Scientist: The target is a DNA-binding MarR family transcriptional regulator from Streptosporangiales.

Target sequence: MTEERAGPGAVDDGAAAAALAEEDIDAGRLRVVVVRLGRLLRRSDTPLLTPTQMSALVAVESAGPMRLGDLAAHEGITPSTLTRLVTSLEESGYVRRQTDPRDARSSRVSITDSGRLLLDRVRRDITELLQRRIARLPAEQRRALNASLPALEAVATMDLPDPRP

Starting binder: PRRPMTRRERREYELMARRFRLHSRRYREARRRADDDDDDEEALRRALRDLLISLFFLFYFFGGDALEDVLSQ

A model of the two together, with the target as the first chain:
């Protein structure tokens, strides 16, 4: 056949769809990068709180005053485990307990100013670790990373639609 | 390579992994309710927030290897 194929080029709908599928689906690489970043973010200077204690403290900061039973349910632990956990946090000054004025048989747990300062320090330490590494990137890469943040935030908070009607 | 966890570290890991599975289940429930009732959007946002915080805690305290183990189950 001496004819020149005058039909659509290699970059029409079929090639474009393949390219989009290939370049849009690099979730495996993203997962690997996220795993490596986690190793870098390992805190080394918070020896006073266990992961479970820190989790409860963040929950109370985020939700405000919580009944002990609700906090235990939120954290997926038994009431007895939570009671020991809250007692330890209270002894360290990071939370306080108050009787619920509407129900004298229940207590609410709230974060103290000292607890907020602890969490703020942890957040600052993480941010500083990231900033030290980001500062060593070429300016072009720093701009690209910053420009990607809205997409990463959207992925992290996105509601996935159910394909049903 | 991953070094062995102490008994204390393993107990903390198991509590955090259970917490992640709890919030995963709650997110799926909230998702289903939001599909049936448009007024449940705020509950869905809270469930998603709790799930992401639970992922962050596995990540921060136990590293990305722990997160990968939990997600691959």
């Amino acid at each position: 056949m001496t004819e020149e194929r005058a039909g659509p080029g290699a970059v029409d709908d079929g090639a474009a769809a393949a390219a989009l599928a290939e370049e849009d689906i690099d979730a495996g690489r993203l997962r690997v990068v996220v795993v490596r970043l986690g190793r870098l973010l390992r805190r080394s200077d918070t020896p006073l709180l266990t992961p479970t204690q820190m989790s409860a403290l963040v929950a109370v900061e985020s939700a405000g005053p919580m009944r002990l039973g609700d906090l235990a349910a939120h954290e997926g632990i038994t009431p007895s485990t939570l009671t020991r956990l809250v007692t330890s946090l209270e002894e360290s000054g990071y939370v306080r307990r108050q009787t619920d004025p509407r129900d004298a048989r229940s207590s609410r747990v709230s974060i103290t100013d000292s607890g907020r300062l602890l969490l703020d320090r942890v957040r600052r330490d993480i941010t500083e670790l990231l900033q030290r590494r980001i500062a060593r990137l070429p300016a072009e890469q720093r701009r690209a990373l910053n420009a990607s943040l809205p997409a990463l935030e959207a992925v992290a908070t996105m509601d996935l639609p159910d394909p049903r009607p | 390579p991953r070094r062995p966890m102490t008994r204390r570290e393993r107990r903390e890991y198991e509590l955090m992994a259970r917490r992640f599975r709890l919030h995963s289940r709650r997110y799926r429930e909230a998702r289903r309710r939001a599909d049936d009732d448009d007024d449940d959007e705020e509950a869905l946002r809270r469930a998603l927030r709790d799930l992401l915080i639970s992922l962050f805690f596995l990540f921060y305290f136990f590293g990305g290897d722990a997160l990968e183990d939990v997600l691959s189950q």

None of these binders has been made or assayed, so every structure and outcome is a prediction.

What does the binder mutation E68M do in the first round?

Colleague: The modelled interaction gets stronger, and this becomes the incumbent, the design we build on. In the binder's third helix, E68 forms a salt bridge with target R31, whereas methionine lies against both R31 and V34. That suggests a nonpolar contact suits this patch better than a charge pair.

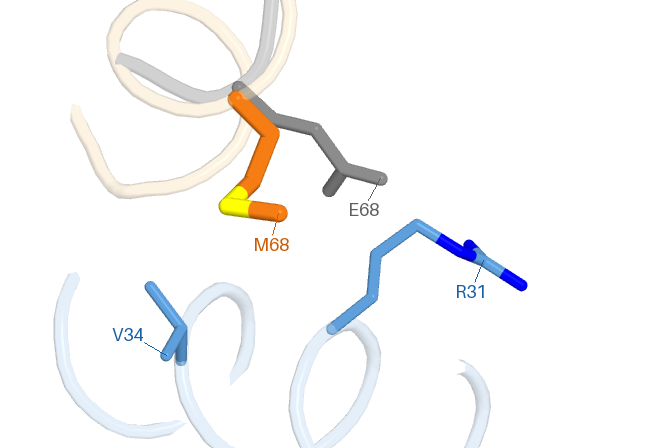
E68M beside target R31 and V34, with the old side chain gray, the new one orange and target residues blue. Dashes in these pictures mark polar contacts in a single prediction; a bond that most other predictions lack is treated as absent in the text.

Scientist: What about adding R26W and F61Y?

Colleague: The pair ranks better and is kept. In helix 1, position 26 trades a hydrogen bond to the target's A73 backbone for packing against H74. In helix 2, tyrosine 61 keeps target P51 but loses M54, and binder F62 leaves P51. These contacts don't reveal which mutation helps.

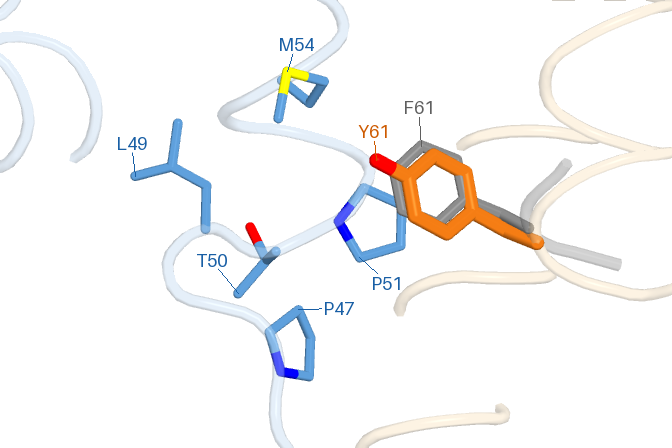
F61Y with target P47, L49, T50, P51 and M54.

Scientist: Next come L48N, Y60F and Y61L, all in helix 2.

Colleague: They rank far worse, so the incumbent stays. Beforehand, binder L48 grazes target T157, Y60 rests on L41 and I126, and Y61 meets P51. The variant can't be placed reliably. Losing the hydroxyls or an aromatic ring might matter, but no single mutation can be blamed.

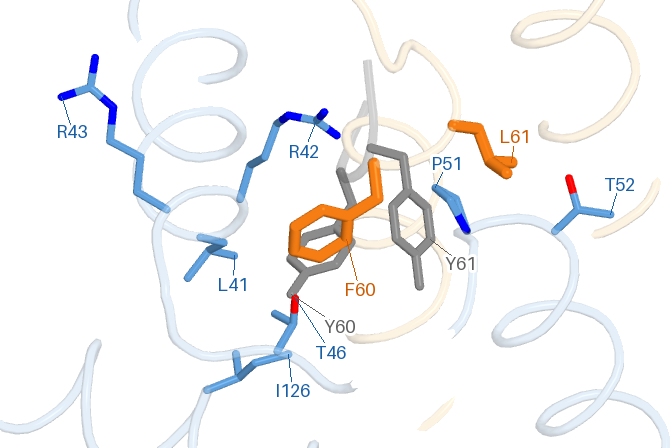
Y60F and Y61L near target L41, R43, P51 and I126.

Scientist: How do R31L, R49K and F57H fare?

Colleague: They badly underperform in silico and are dropped, with no dependable pose. In the incumbent, binder R31 brushes target D159, R49 hydrogen-bonds to target S62, and F57 covers target M54, S55 and V58. Polar histidine may suit that largely nonpolar patch poorly, though it doesn't change alone.

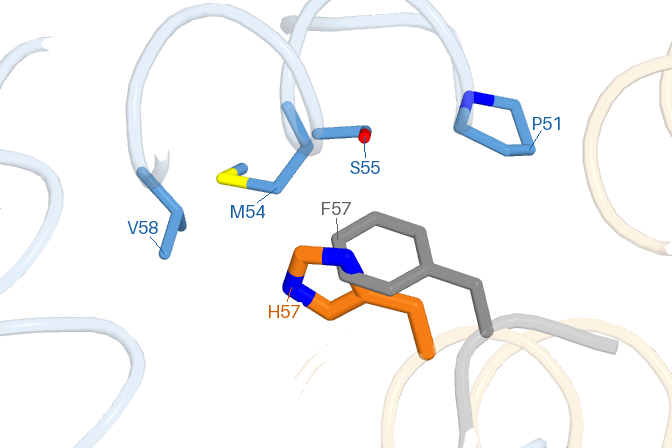
F57H with target P51, M54, S55 and V58.

Scientist: And R11E with D65E?

Colleague: The ranking is essentially unchanged, and neither is kept. Binder position 11 loses a faint contact with target T81. In helix 3, the longer glutamate at 65 swaps a light touch on target V35 for a salt bridge with R39. A new charge pair evidently doesn't guarantee a net gain.

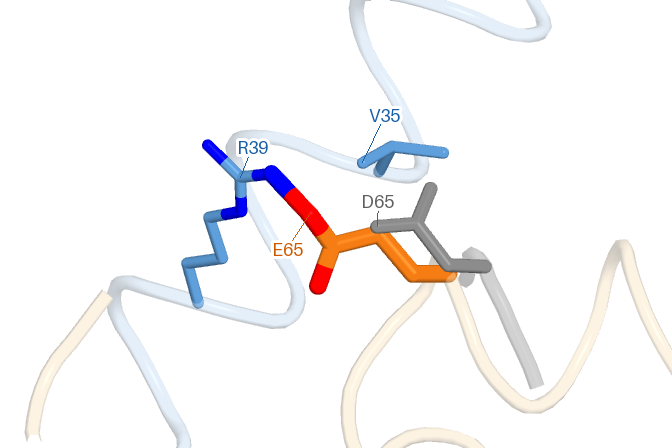
D65E beside target V35 and R39.

Scientist: What happens with L15R and the reversal W26R?

Colleague: The design ranks about level, so the incumbent holds. Binder position 15 only skims the target, at T52 and I77 before and T52 and T81 after. R26 regains its bond to the target's A73 backbone, while binder R19 and F62 settle against S55 and P51 respectively. Tryptophan at 26 looks dispensable.

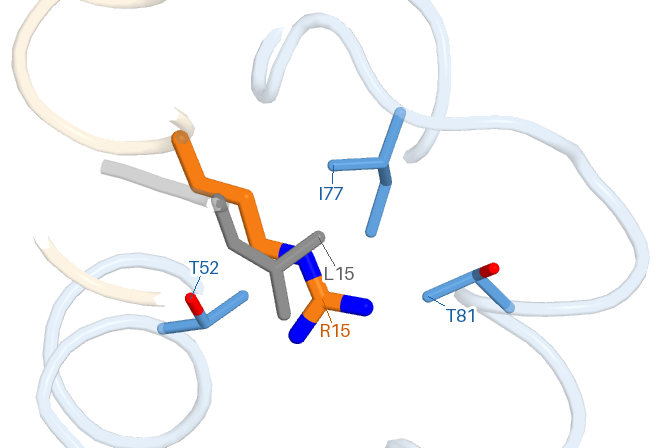
L15R with target T52, I77 and T81.

Scientist: The next round combines R18L, H23Q and D50Q.

Colleague: The modelled interaction gets much weaker, and the set is discarded. Binder R18 and H23 hydrogen-bond to the target backbone at G76 and H74, and binder D50 also bonds to H74. Leucine's side chain can't make such bonds, and glutamine may have unsuitable geometry, but there is no trustworthy pose to check.

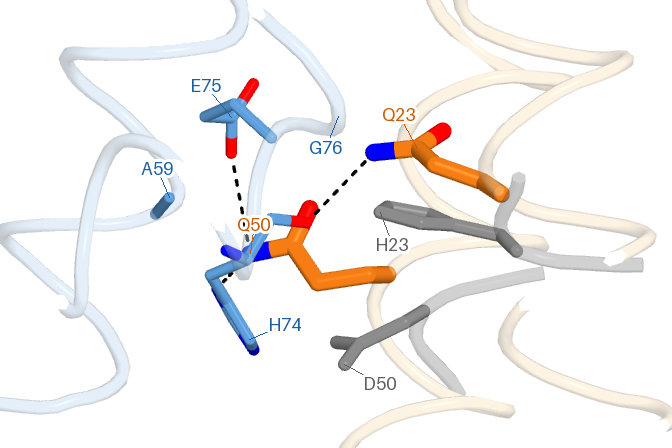
D50Q and H23Q near target A59, H74, E75 and G76.

Scientist: What does E12T do alone?

Colleague: It ranks far worse, so glutamate stays. From helix 1, E12 leans on target P51 and hydrogen-bonds to both the backbone and side chain of T52. With threonine, the binder's placement becomes uncertain. Those target residues begin a helix, where a carboxylate can accept a bond from an exposed backbone amide. Short, neutral threonine probably can't substitute.

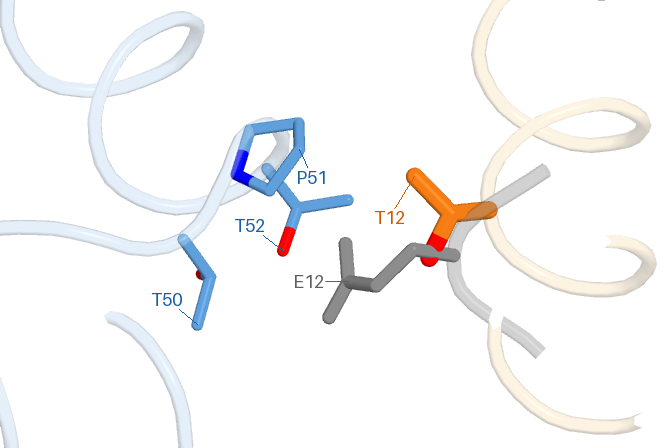
E12T beside target T50, P51 and T52.

Scientist: And E12K together with R19Q, Y27M and L44R?

Colleague: That set underperforms heavily in silico and is rejected, without a credible pose. Lysine reverses the charge facing target T52, while R19Q removes the charge of an arginine that pairs with target E75 and bonds to S55. Binder Y27 and L44 have no consistent target contact, so the first two mutations are likelier suspects.

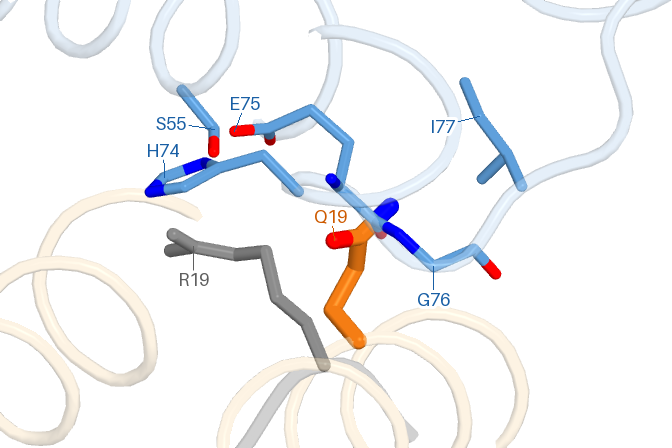
R19Q, overlaid on the earlier pose, with target S55, H74, E75, G76 and I77.

Scientist: How about W26R, L48R and F57L?

Colleague: Together they outperform the incumbent in silico and replace it. R26 again bonds to the target's A73 backbone. Position 48 goes from grazing target T157 to a salt bridge with E153, and the smaller L57 keeps target M54 and S55 while giving up V58. Binder Y61 also gains a hydrogen bond to the target's L49 backbone, although Y60 loses target L41. The new polar contacts may help, but the credit belongs to the set.

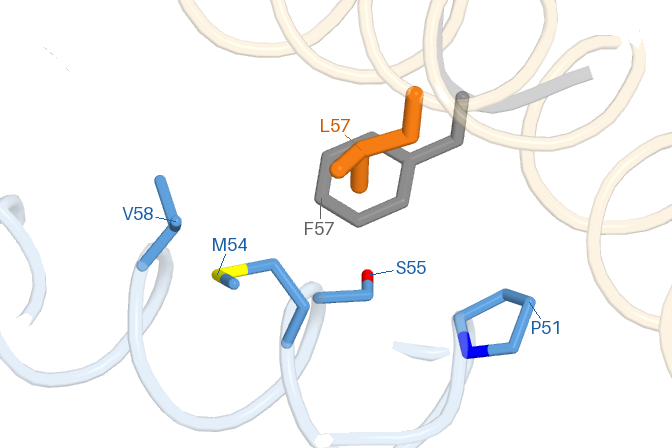
F57L with target P51, M54, S55 and V58.

Scientist: From there, what do M16F, L22H, R26Q and Y61F do?

Colleague: They rank far worse and aren't retained. F16 touches target P51, T52 and S55, as methionine does, and H22 picks up the A73 backbone bond that Q26 loses. Lacking a hydroxyl, F61 can't keep the bond to target L49. Binder E12 also loses its hydrogen bonds to T52, perhaps displaced by the bulkier F16 a turn away. These losses plausibly contribute to the drop.

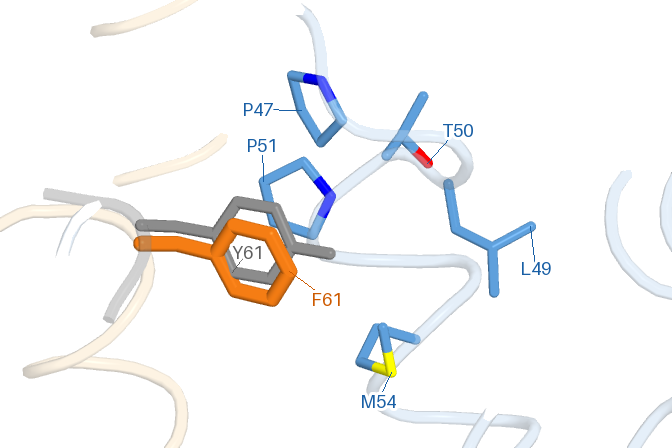
Y61F among target P47, L49, T50, P51 and M54.

Scientist: Next are R28K, Y60E, Y61M and L67I.

Colleague: The modelled interaction weakens sharply, leaving the incumbent in place. Before the change, binder R28 meets target D159 and L67 skims V34. Binder Y60 lies on R43 and I126, while Y61 spans L49 to P51 and M54. No convincing pose emerges afterward. Removing both rings and putting a charge near target I126 could be costly.

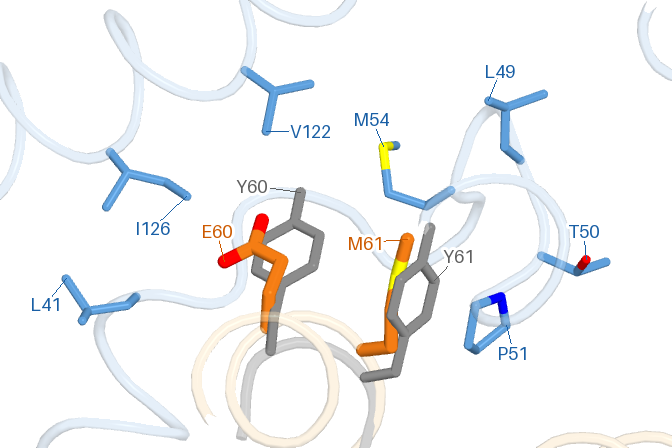
Y61M and Y60E with target L41, L49, P51, M54 and I126.

Scientist: What about R28K with R48H, F62A and M68I?

Colleague: This also ranks far worse and is set aside. In the incumbent, these binder positions meet target D159, E153, P51 and R31 respectively. Histidine probably forfeits the salt bridge, alanine removes a ring, and isoleucine branches close to the backbone. The new placement is too uncertain to tell what matters.

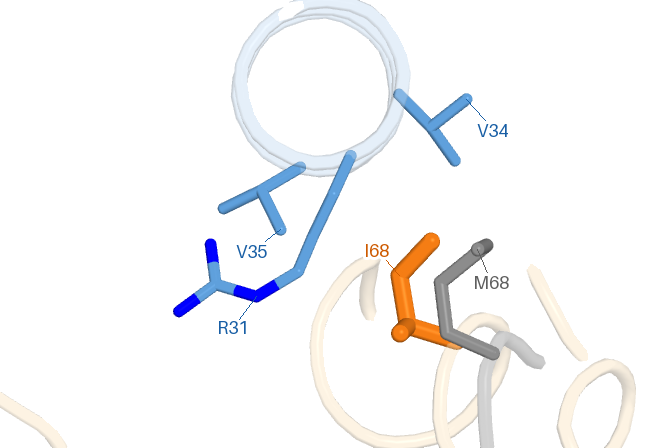
M68I beside target R31, V34 and V35.

Scientist: And R19I with R28W?

Colleague: They underperform by a wide margin in silico, so both arginines stay. I19 still touches target E75, but loses the salt bridge and the hydrogen bond to S55. Position 28 shifts from target D159 to L160 and D162. My inference is that nonpolar packing can't replace the polar contacts of R19, though W28 may share the blame.

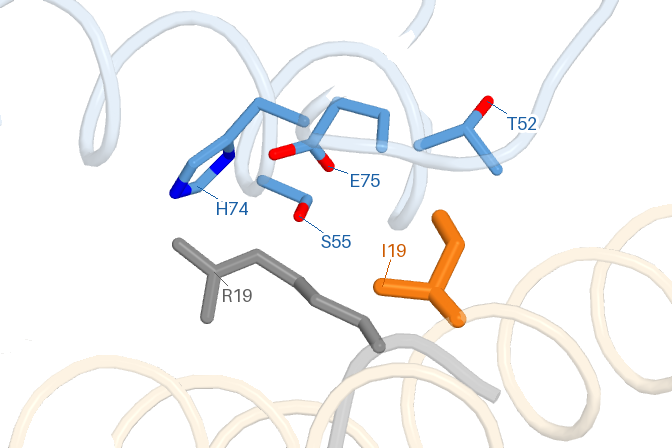
R19I with target T52, S55, H74 and E75.

Scientist: How does the round with R8E, R46Q, R49Y and M68L go?

Colleague: The modelled interaction gets stronger, and all four carry forward. Binder position 8 loses a marginal contact with target T50. In helix 2, Q46 gains a hydrogen bond to target S62, while position 49 moves from brushing S62 to resting on V58. L68 keeps target R31 and recovers V34. Better coverage of those valines is a plausible benefit, but no mutation is isolated.

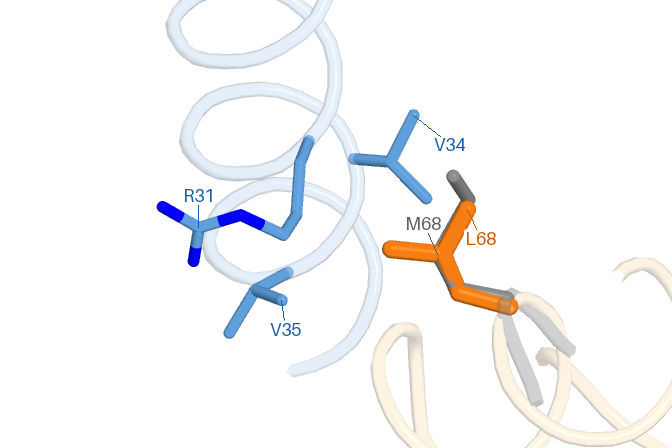
M68L beside target R31, V34 and V35.

Scientist: What comes of R18V, L22Y and F56W?

Colleague: A far worse ranking, so none is adopted. Valine can't reproduce the bond from binder R18 to the target's G76 backbone. L22 lightly touches target A73 through G76, and F56 sits against target I126, so larger rings might crowd either site. Without a reliable pose, that remains conjecture.

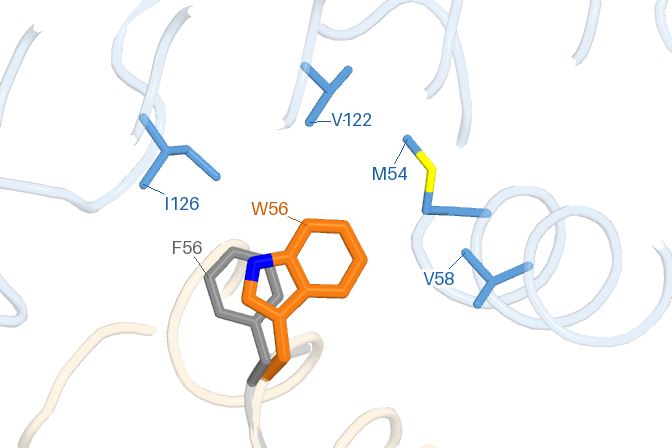
F56W with target M54, V58, V122 and I126.

Scientist: And L51H with Y60F?

Colleague: The pair ranks worse, and the incumbent stands. Histidine loses the packing that binder L51 has with target T157. F60 keeps target I126 and exchanges R43 for P47. Elsewhere, binder Y49 and L68 slip off target V58 and V34, so reduced nonpolar contact may explain the decline.

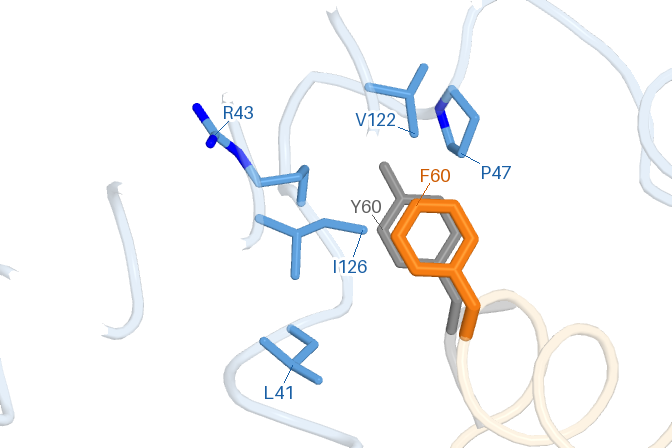
Y60F near target L41, R43, P47, V122 and I126.

Scientist: What if Y60F comes with L58I instead?

Colleague: It performs about the same as the incumbent in silico and isn't carried forward. Neither residue at binder position 58 holds a target contact. F60 again leaves target R43, now resting on L41, P47 and I126. The hydroxyl at 60 therefore seems optional, which points toward L51H as the liability in the previous round.

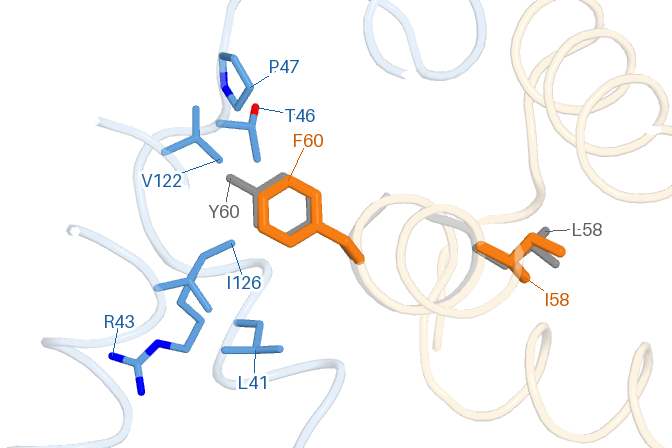
Y60F and L58I with target L41, R43, T46, P47, V122 and I126.

Scientist: Which design is best overall?

Colleague: The incumbent from round fifteen, which ranks far better than the start and has a confidently predicted interface. Its net mutations are R8E, R46Q, L48R, R49Y, F57L, F61Y and E68L.

Final binder: PRRPMTREERREYELMARRFRLHSRRYREARRRADDDDDDEEALRQARYDLLISLFLLFYYFGGDALLDVLSQ

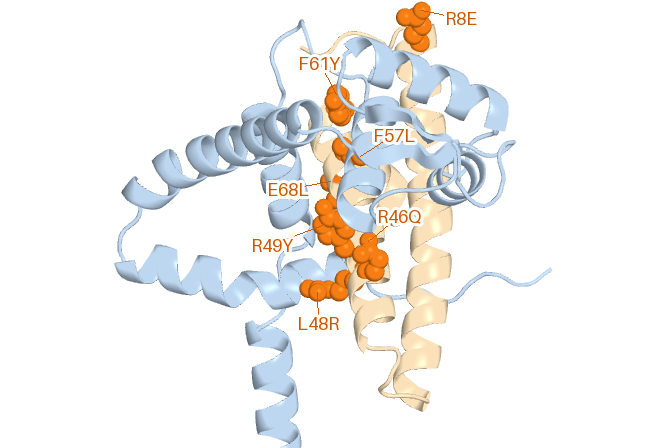
The final complex, with the target pale blue, the binder pale orange and side chains that differ from the start as orange spheres.

Scientist: So what does this target want from a binder?

Colleague: The predictions favor precise polar contacts from helix 1. The clearest case is glutamate at binder position 12, bonding to target T52. Grouped mutations also support arginine at 19 for target S55 and E75, and binder R18 and H23, joined by D50 from helix 2, for hydrogen bonds around target H74 and G76.

Along helix 2, they favor nonpolar packing with polar partners nearby. Binder Y49 covers target V58, L51 meets T157, and L57 meets M54, while Q46 and R48 reach target S62 and E153. Position 60 appears to accept tyrosine or phenylalanine against target I126, whereas tyrosine at 61 offers both packing on P51 and a bond to the L49 backbone. In helix 3, methionine or leucine at 68 suits target R31 and V34.

The predictions argue against shortening binder E12 to threonine. More tentatively, they disfavor nonpolar replacements at 18 and 19, polar ones at 51 and 57, and removing the rings from 60 through 62.